An arginine on a β-strand, its positive charge set beside a cluster of aromatic and aliphatic side chains, marks this site on a peptidyl-prolyl cis-trans isomerase from Phycisphaerae. The binder is a nanobody, numbered sequentially along its chain rather than by an antibody scheme. All structures and binding outcomes here are computed, not measured.

Target: METAVAYPQAIIETDKGTITVELWDDVAPNHVKNMLDLGAKGFYDGLGFHRILDNFVIQGGCPNTKEGANGMPGTGGPGYNVNAEFNDKQHEEGVLSMARSADPNSAGSQFFICLSRGGCQHLDGEYTAFGKVIDGMDVVEAIAGVKKDGNGFPEGEMPRMTGGIKAVETA

Starting nanobody: QVQLVESGGGLVQAGGSLRLSCAASGITFRSYDMAWYRQDPGKQRALVARIFVGGSTYYDDSVKGRFTISRDNAKNTVHLQMNSLKPEDTAVYYCNARFVFRSEAYWGQGTQVTVSS

Predicted complex (target, then binder):
């Protein structure tokens, strides 16, 4: 009898509903650990999706999106970098991948969720795909549907991870 | 070294057309949102049009239906087709590149567009 180890799962609890993701710790172990460690510390609690681009991505997880923060949204991270873990996973609808600067080894806390294959296929092999939405794609689409300015910044209430990111317990 | 080089500006009569071009070097072009901004004398630069990495576009209301932004990732160029030009479109136009996921940005030196009545 074969015993398979399932991918770890997490819940992203937002003001628009709950998103459940599986996390690909076989291809991106450090990115998966980073998200779960930050989630366990409450790092994502109340952080927003500050960059929302039609047919491309929703992006969030910057600490400067928290209410009362002093920095510009999009400029922040957890105070350290995570090295690239590029892999063969394709950036399909619902895939989680890691935001970074032009330096491939500059990921921190910001991540994005792909809204379409056509908009995201050029990211393959150049960004660390580390998971995918397994439930709550309608919540992702609700976040994507908010009104945005010319920079992709939400014009009304920024969608927020009001309950942060929490590992799904297996016991 | 990153360079953004604009061309295609000049003097044109009202109702005419111009095509601005911006050639980029020193960046992985396909990873940048590309934009055109304008600057009127004594004012801050204002966004005119943007074409995102994913292909969607944004236009300021004053230019919708008259201007078209496009990009060619194979040639590392972005263009602004400016039709039905008005004297109010007179400004220095700047090419802008912004990295898709973080705040890193670059600017060109600008190209003058002058629309005579």
């Amino acid at each position: 009898m074969e015993t398979a180890v399932a991918y770890p799962q997490a819940i992203i609890e937002t003001d628009k509903g709950t998103i459940t993701v599986e996390l690909w710790d076989d291809v991106a172990p450090n990115h998966v650990k980073n998200m779960l460690d930050l989630g366990a510390k409450g790092f994502y609690d109340g952080l927003g999706f500050h960059r929302i681009l039609d047919n491309f991505v929703i992006q969030g997880g910057c600490p400067n999106t928290k209410e009362g923060a002093n920095g510009m949204p999009g400029t922040g991270g957890p105070g350290y970098n995570v090295n690239a873990e590029f892999n063969d996973k394709q950036h399909e609808e619902g895939v989680l991948s890691m935001a970074r600067s032009a330096d491939p080894n500059s990921a921190g806390s910001q991540f994005f969720i792909c809204l379409s294959r056509g908009g995201c296929q050029h990211l393959d092999g150049e960004y660390t795909a580390f998971g995918k939405v397994i439930d709550g794609m309608d919540v992702v689409e609700a976040i994507a549907g908010v009104k945005k300015d010319g920079n992709g910044f939400p014009e009304g209430e920024m969608p927020r991870m009001t309950g942060g990111i929490k590992a799904v317990e297996t016991a | 070294q990153v360079q953004l080089v604009e061309s295609g500006g000049g003097l044109v009569q009202a109702g005419g057309s111009l095509r601005l071009s911006c050639a980029a070097s020193g960046i992985t072009f396909r990873s940048y949102d590309m934009a055109w901004y304008r600057q009127d004398p004594g004012k801050q630069r204002a966004l005119v049009a943007r074409i995102f990495v994913g292909g969607s576009t944004y236009y300021d209301d004053s230019v919708k239906g008259r201007f078209t932004i496009s990009r060619d990732n194979a040639k590392n160029t972005v263009h602004l087709q400016m039709n039905s030009l008005k004297p109010e479109d007179t400004a220095v136009y700047y090419c802008n590149a912004r990295f898709v996921f973080r705040s890193e940005a670059y600017w060109g030196q600008g190209t003058q567009v002058t629309v005579s009545s």

That arginine is target Arg51, which forms a salt bridge with binder Asp33. CDR3 places Phe101 among target Phe56, Val57, Gln59, Ala99, Phe112, Leu123 and Tyr127, with a backbone hydrogen bond to Gln59. This design is the first baseline, and each mutant is built on the best design so far.

With Gly54→Ala and Phe101→Met in place, predicted binding is far weaker than for the baseline. CDR2's Gly54 only grazes target Phe56 and Gly119, whereas Phe101 fills the hydrophobic pocket. The mutant has no reliable pose. Flexible methionine may replace the ring poorly, but the two mutations cannot be separated.

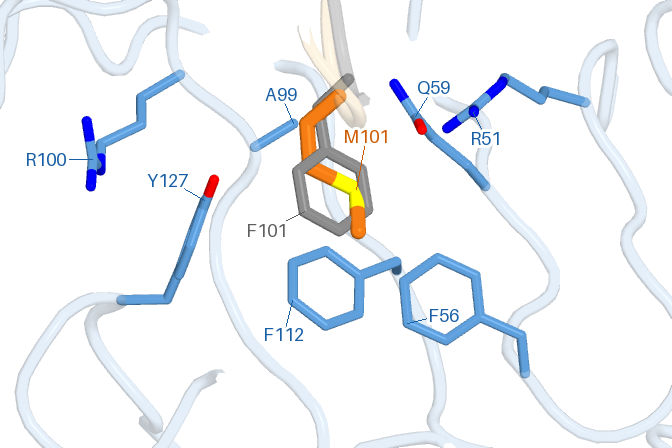
Phe101→Met near target Phe56, Gln59 and Phe112, with the old side chain gray, the new one orange and target residues blue. Here and below, any dashes link polar atoms that lie close in one sampled model; the text goes by what most predictions agree on, which may be fewer bonds.

The Phe52→Ile, Phe99→Asn mutant is predicted to perform on par with the baseline. In CDR2, position 52 gives up its packing on target Leu53 and Asn151. In CDR3, position 99 trades packing along target Arg100, Ser101 and Ala102 for a hydrogen bond to the Arg100 backbone. New contacts from binder Thr28 may offset losses such as the salt bridge from binder Arg30 to target Glu126. The baseline stays.

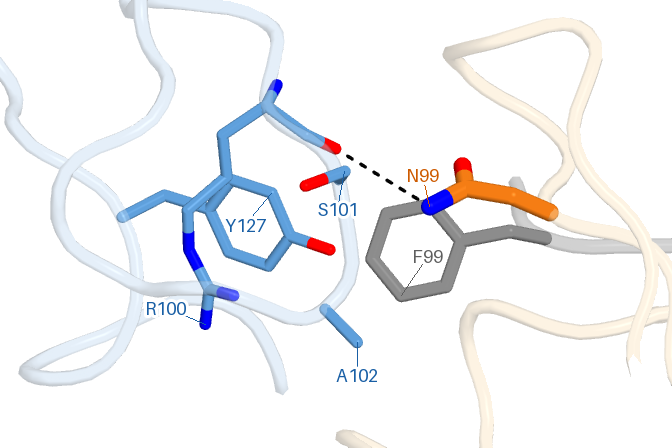
Phe99→Asn beside target Arg100, Ser101, Ala102 and Tyr127.

Following Tyr32→Arg and Phe52→Ile, modelled binding is sharply reduced. CDR1's Tyr32 just brushes target Ala102, and the mutant cannot be placed with confidence. Since Ile52 is tolerated alongside Asn99, suspicion falls on Arg32, though it is not isolated here.

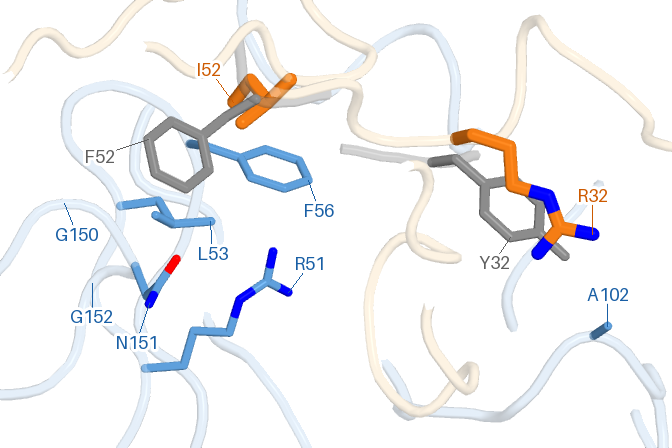
Tyr32→Arg and Phe52→Ile with target Arg51, Leu53, Ala102 and Asn151.

On this prediction, Asp33→Trp with Phe99→Trp would make binding much weaker. The first removes CDR1's charge partner for target Arg51, and the second enlarges the ring lying against the target's Arg100 loop. No dependable pose emerges, and lost charge pairing, crowding or both could be responsible.

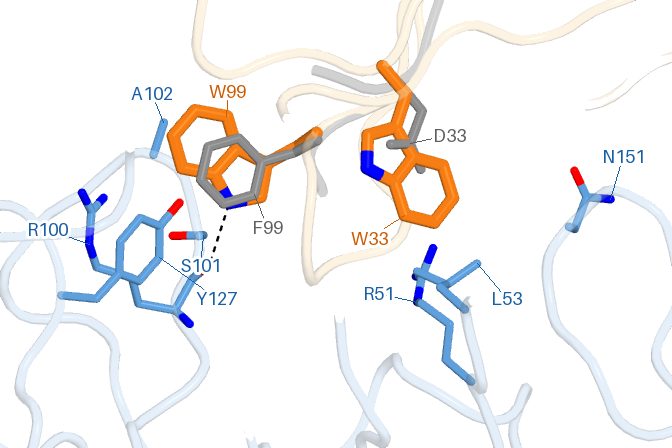
Asp33→Trp and Phe99→Trp near target Arg51, Arg100, Ser101 and Ala102.

Phe101→Tyr with Arg102→His gives a binder predicted to bind far more weakly than the baseline. The pocket ring gains a hydroxyl, while its CDR3 neighbour, which packs on target Arg100 and Ser101, becomes shorter and mostly uncharged. The resulting pose is too uncertain to assign blame.

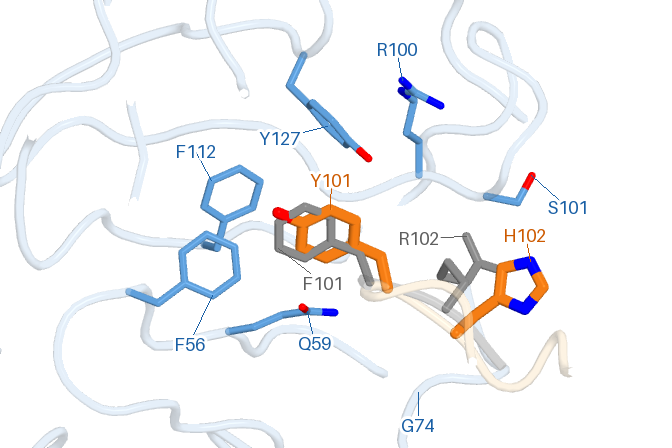
Phe101→Tyr and Arg102→His among target Phe56, Gln59, Arg100 and Ser101.

The Tyr58→Asn mutant is expected to show weaker binding than the baseline. CDR2's Tyr58 rests on target Asp149 and Gly150, and the mutant lacks a trustworthy pose. Glycine leaves backbone exposed, which a flat ring probably covers better than a small amide.

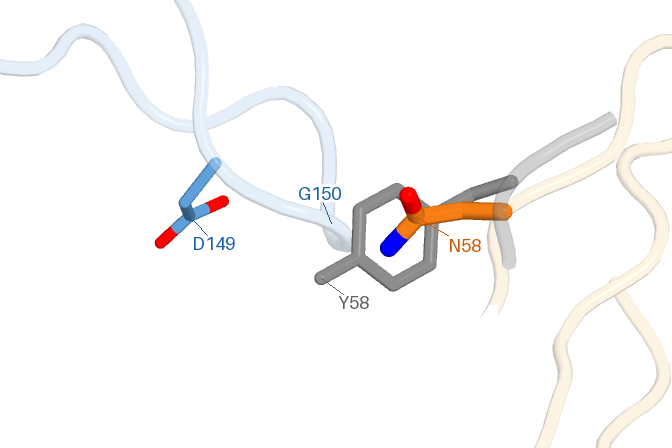
Tyr58→Asn beside target Asp149 and Gly150.

With Tyr32→Gly in place, predicted binding is far weaker, again without a settled pose. The slight contact with target Ala102 does not explain this. Tyr32 may instead support the nanobody's own loops, a role neither glycine nor arginine would necessarily fill.

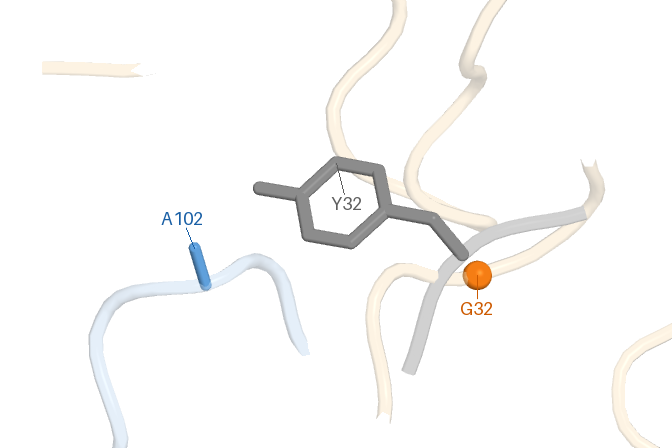
Tyr32→Gly near target Ala102, with the mutant laid onto the earlier design's pose.

The Ser31→Trp mutant is predicted to perform better than the baseline. In CDR1, serine scarcely reaches target Tyr127, whereas tryptophan packs on His122, Leu123, Glu126 and Tyr127. The broad indole plausibly buries surface that serine leaves open. Binder Ser103 also gains a hydrogen bond to the target Pro73 backbone, while binder Val53 leaves target Phe56 and His122. This becomes the baseline.

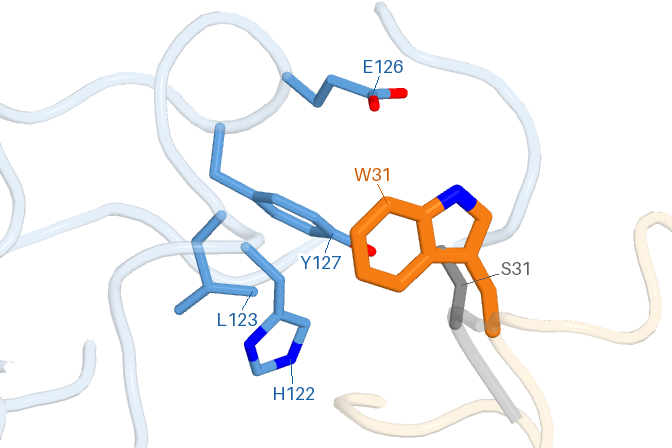
Ser31→Trp against target His122, Leu123, Glu126 and Tyr127.

Following Ser56→Phe and Ser103→Pro, modelled binding is enhanced. CDR2's position 56, previously without a steady partner, now packs on target Asn55. Position 103 exchanges its hydrogen bond and contact with target Gly74 for broader packing on Met72, Gly74 and Thr75, and proline may also stiffen CDR3. Binder Arg98 shifts from target Asn151 to Arg51. Both mutations are carried forward, their separate contributions unresolved.

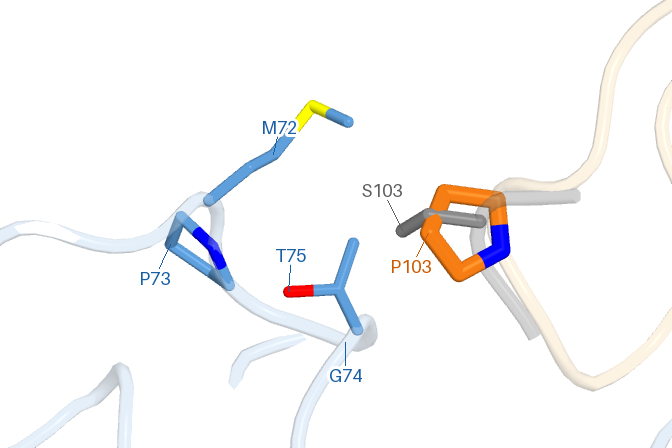
Ser103→Pro beside target Met72, Pro73, Gly74 and Thr75.

On this prediction, Phe101→His would make binding much weaker. No convincing pose replaces the phenyl ring's extensive pocket contacts. Histidine is also aromatic, but smaller and polar, and burying its nitrogens among largely nonpolar residues is probably costly.

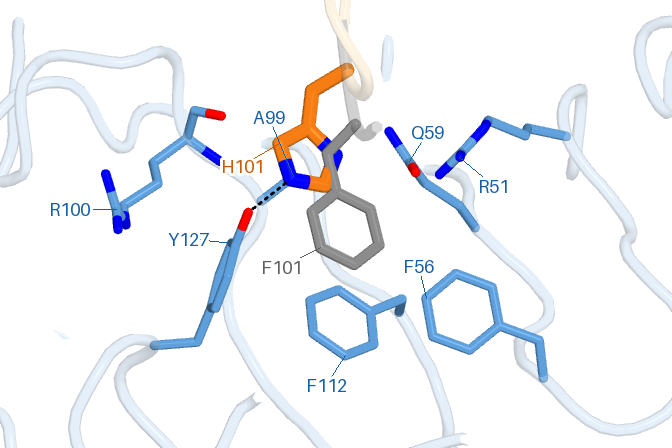
Phe101→His among target Phe56, Gln59, Ala99 and Phe112.

Val100→Pro gives a binder predicted to bind far more weakly than the baseline. This CDR3 position keeps its backbone hydrogen bond to target Arg51 but stops packing on target Phe56. Binder Trp31 also loses packing on target Leu123, Glu126 and Tyr127, though it gains a hydrogen bond to Glu126. Proline's constrained backbone may distort the fit next to Phe101.

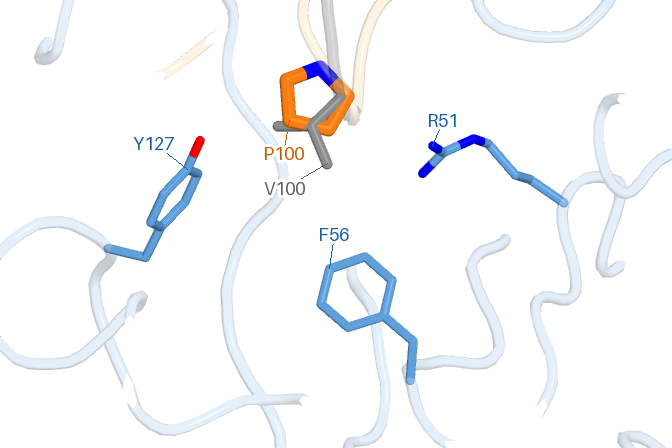
Val100→Pro near target Arg51, Phe56 and Tyr127.

The Val100→Glu mutant is expected to show stronger binding than the baseline. Glutamate retains both the backbone bond to target Arg51 and the packing on target Phe56, and adds packing and a hydrogen bond with His122. Its methylenes seem to stand in for valine while its carboxylate reaches a polar partner. Elsewhere, binder Tyr37 gains a hydrogen bond to target Asn151, and binder Trp31 loses packing on target Leu123 and Tyr127. This becomes the baseline.

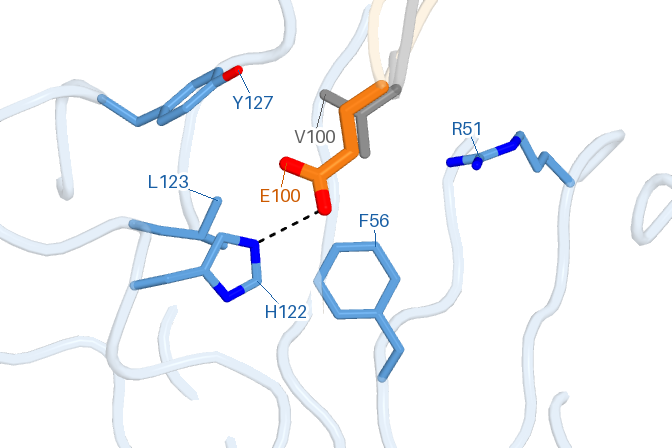
Val100→Glu with target Arg51, Phe56 and His122.

With Glu100→Tyr in place, predicted binding is far weaker, and the pose is unreliable. Losing the side-chain bond to target His122 seems insufficient explanation, since valine manages without it. The bulky ring more likely fits poorly beside target Phe56 and His122.

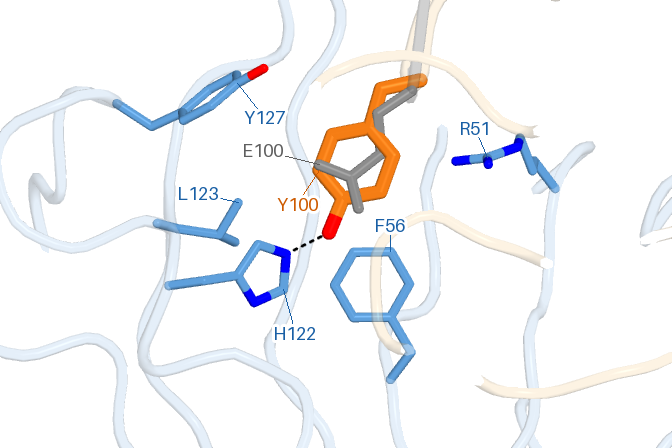
Glu100→Tyr near target Arg51, Phe56 and His122.

The Phe101→Tyr mutant is predicted to perform far worse than the baseline. Adding only a hydroxyl to the pocket ring leaves no credible pose. Together with the histidine and methionine mutants, this suggests a pocket closely matched to a plain phenyl ring.

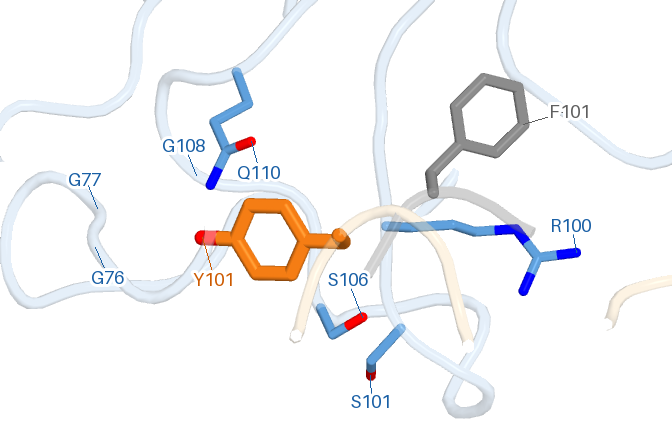
Phe101→Tyr with target Arg100, Ser101, Ser106 and Gln110.

Following Glu100→Lys and Pro103→Leu, modelled binding is greatly reduced, with no well-defined complex. Lysine replaces the acidic partner of target His122 with a positive charge near Arg51. Leucine removes the rigid ring lying on target Met72, Gly74 and Thr75. Either could account for the loss.

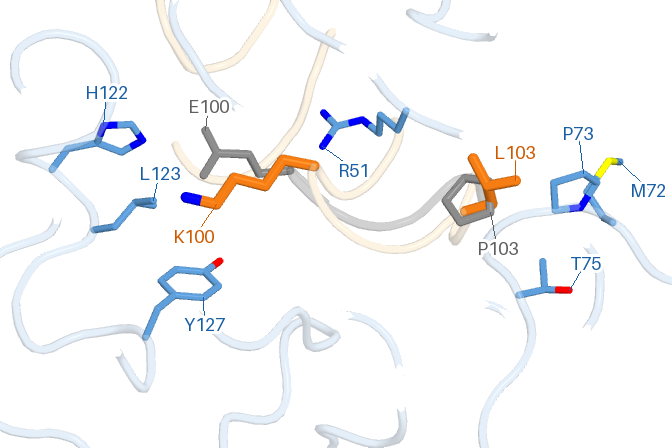
Glu100→Lys and Pro103→Leu near target Arg51, Met72, Thr75 and His122.

On this prediction, Phe56→Ser in the binder would make binding about the same. Packing on target Asn55 and Gly119 disappears, as does binder Tyr37's bond to target Asn151, at little apparent cost. This points to Pro103 as the more useful of the pair adopted earlier, although the background now includes Glu100. The baseline keeps Phe56.

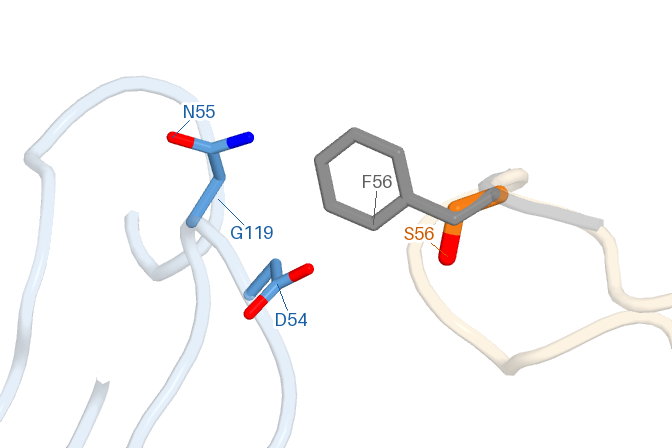
Binder Phe56→Ser beside target Asp54, Asn55 and Gly119.

The best design carries Ser31→Trp, Ser56→Phe, Val100→Glu and Ser103→Pro, and is predicted to bind far better than the start, with a confidently modelled interface.

Final nanobody: QVQLVESGGGLVQAGGSLRLSCAASGITFRWYDMAWYRQDPGKQRALVARIFVGGFTYYDDSVKGRFTISRDNAKNTVHLQMNSLKPEDTAVYYCNARFEFRPEAYWGQGTQVTVSS

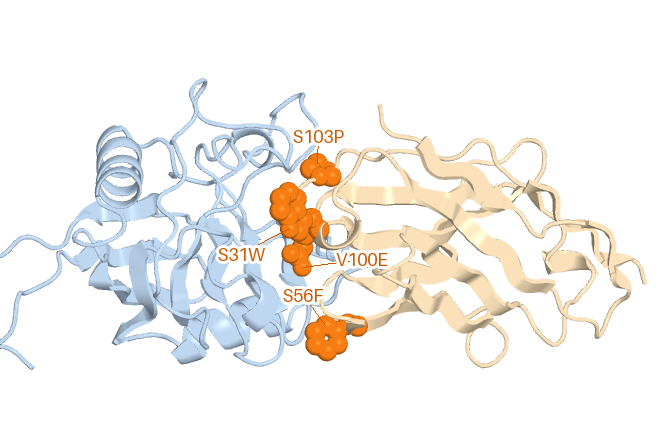
The whole final complex, with the target pale blue, the binder pale orange and side chains that differ from the start as orange spheres.

For this target, the predictions favor a CDR3 anchored by Phe101 in the hydrophobic pocket. Beside it, they favor glutamate at position 100, bonding to target Arg51 through its backbone and to His122 through its side chain, and probably proline at 103 against the target's Met72 loop. In CDR1 they favor tryptophan at 31, which ends up hydrogen-bonded to target Glu126, and retaining Tyr32. CDR2's Tyr58 is best left covering target Gly150. The salt bridges from binder Asp33 to target Arg51 and from binder Arg30 to target Glu126 persist, although neither is tested alone.

Binder position 56 looks permissive, and 52 and 99 tolerate at least one joint replacement. The predictions disfavor polar rings at 101, proline or tyrosine at 100, glycine at 32 and asparagine at 58. Methionine at 101, lysine at 100, arginine at 32 and tryptophan at 33 also warrant caution, on the weaker evidence of double mutants.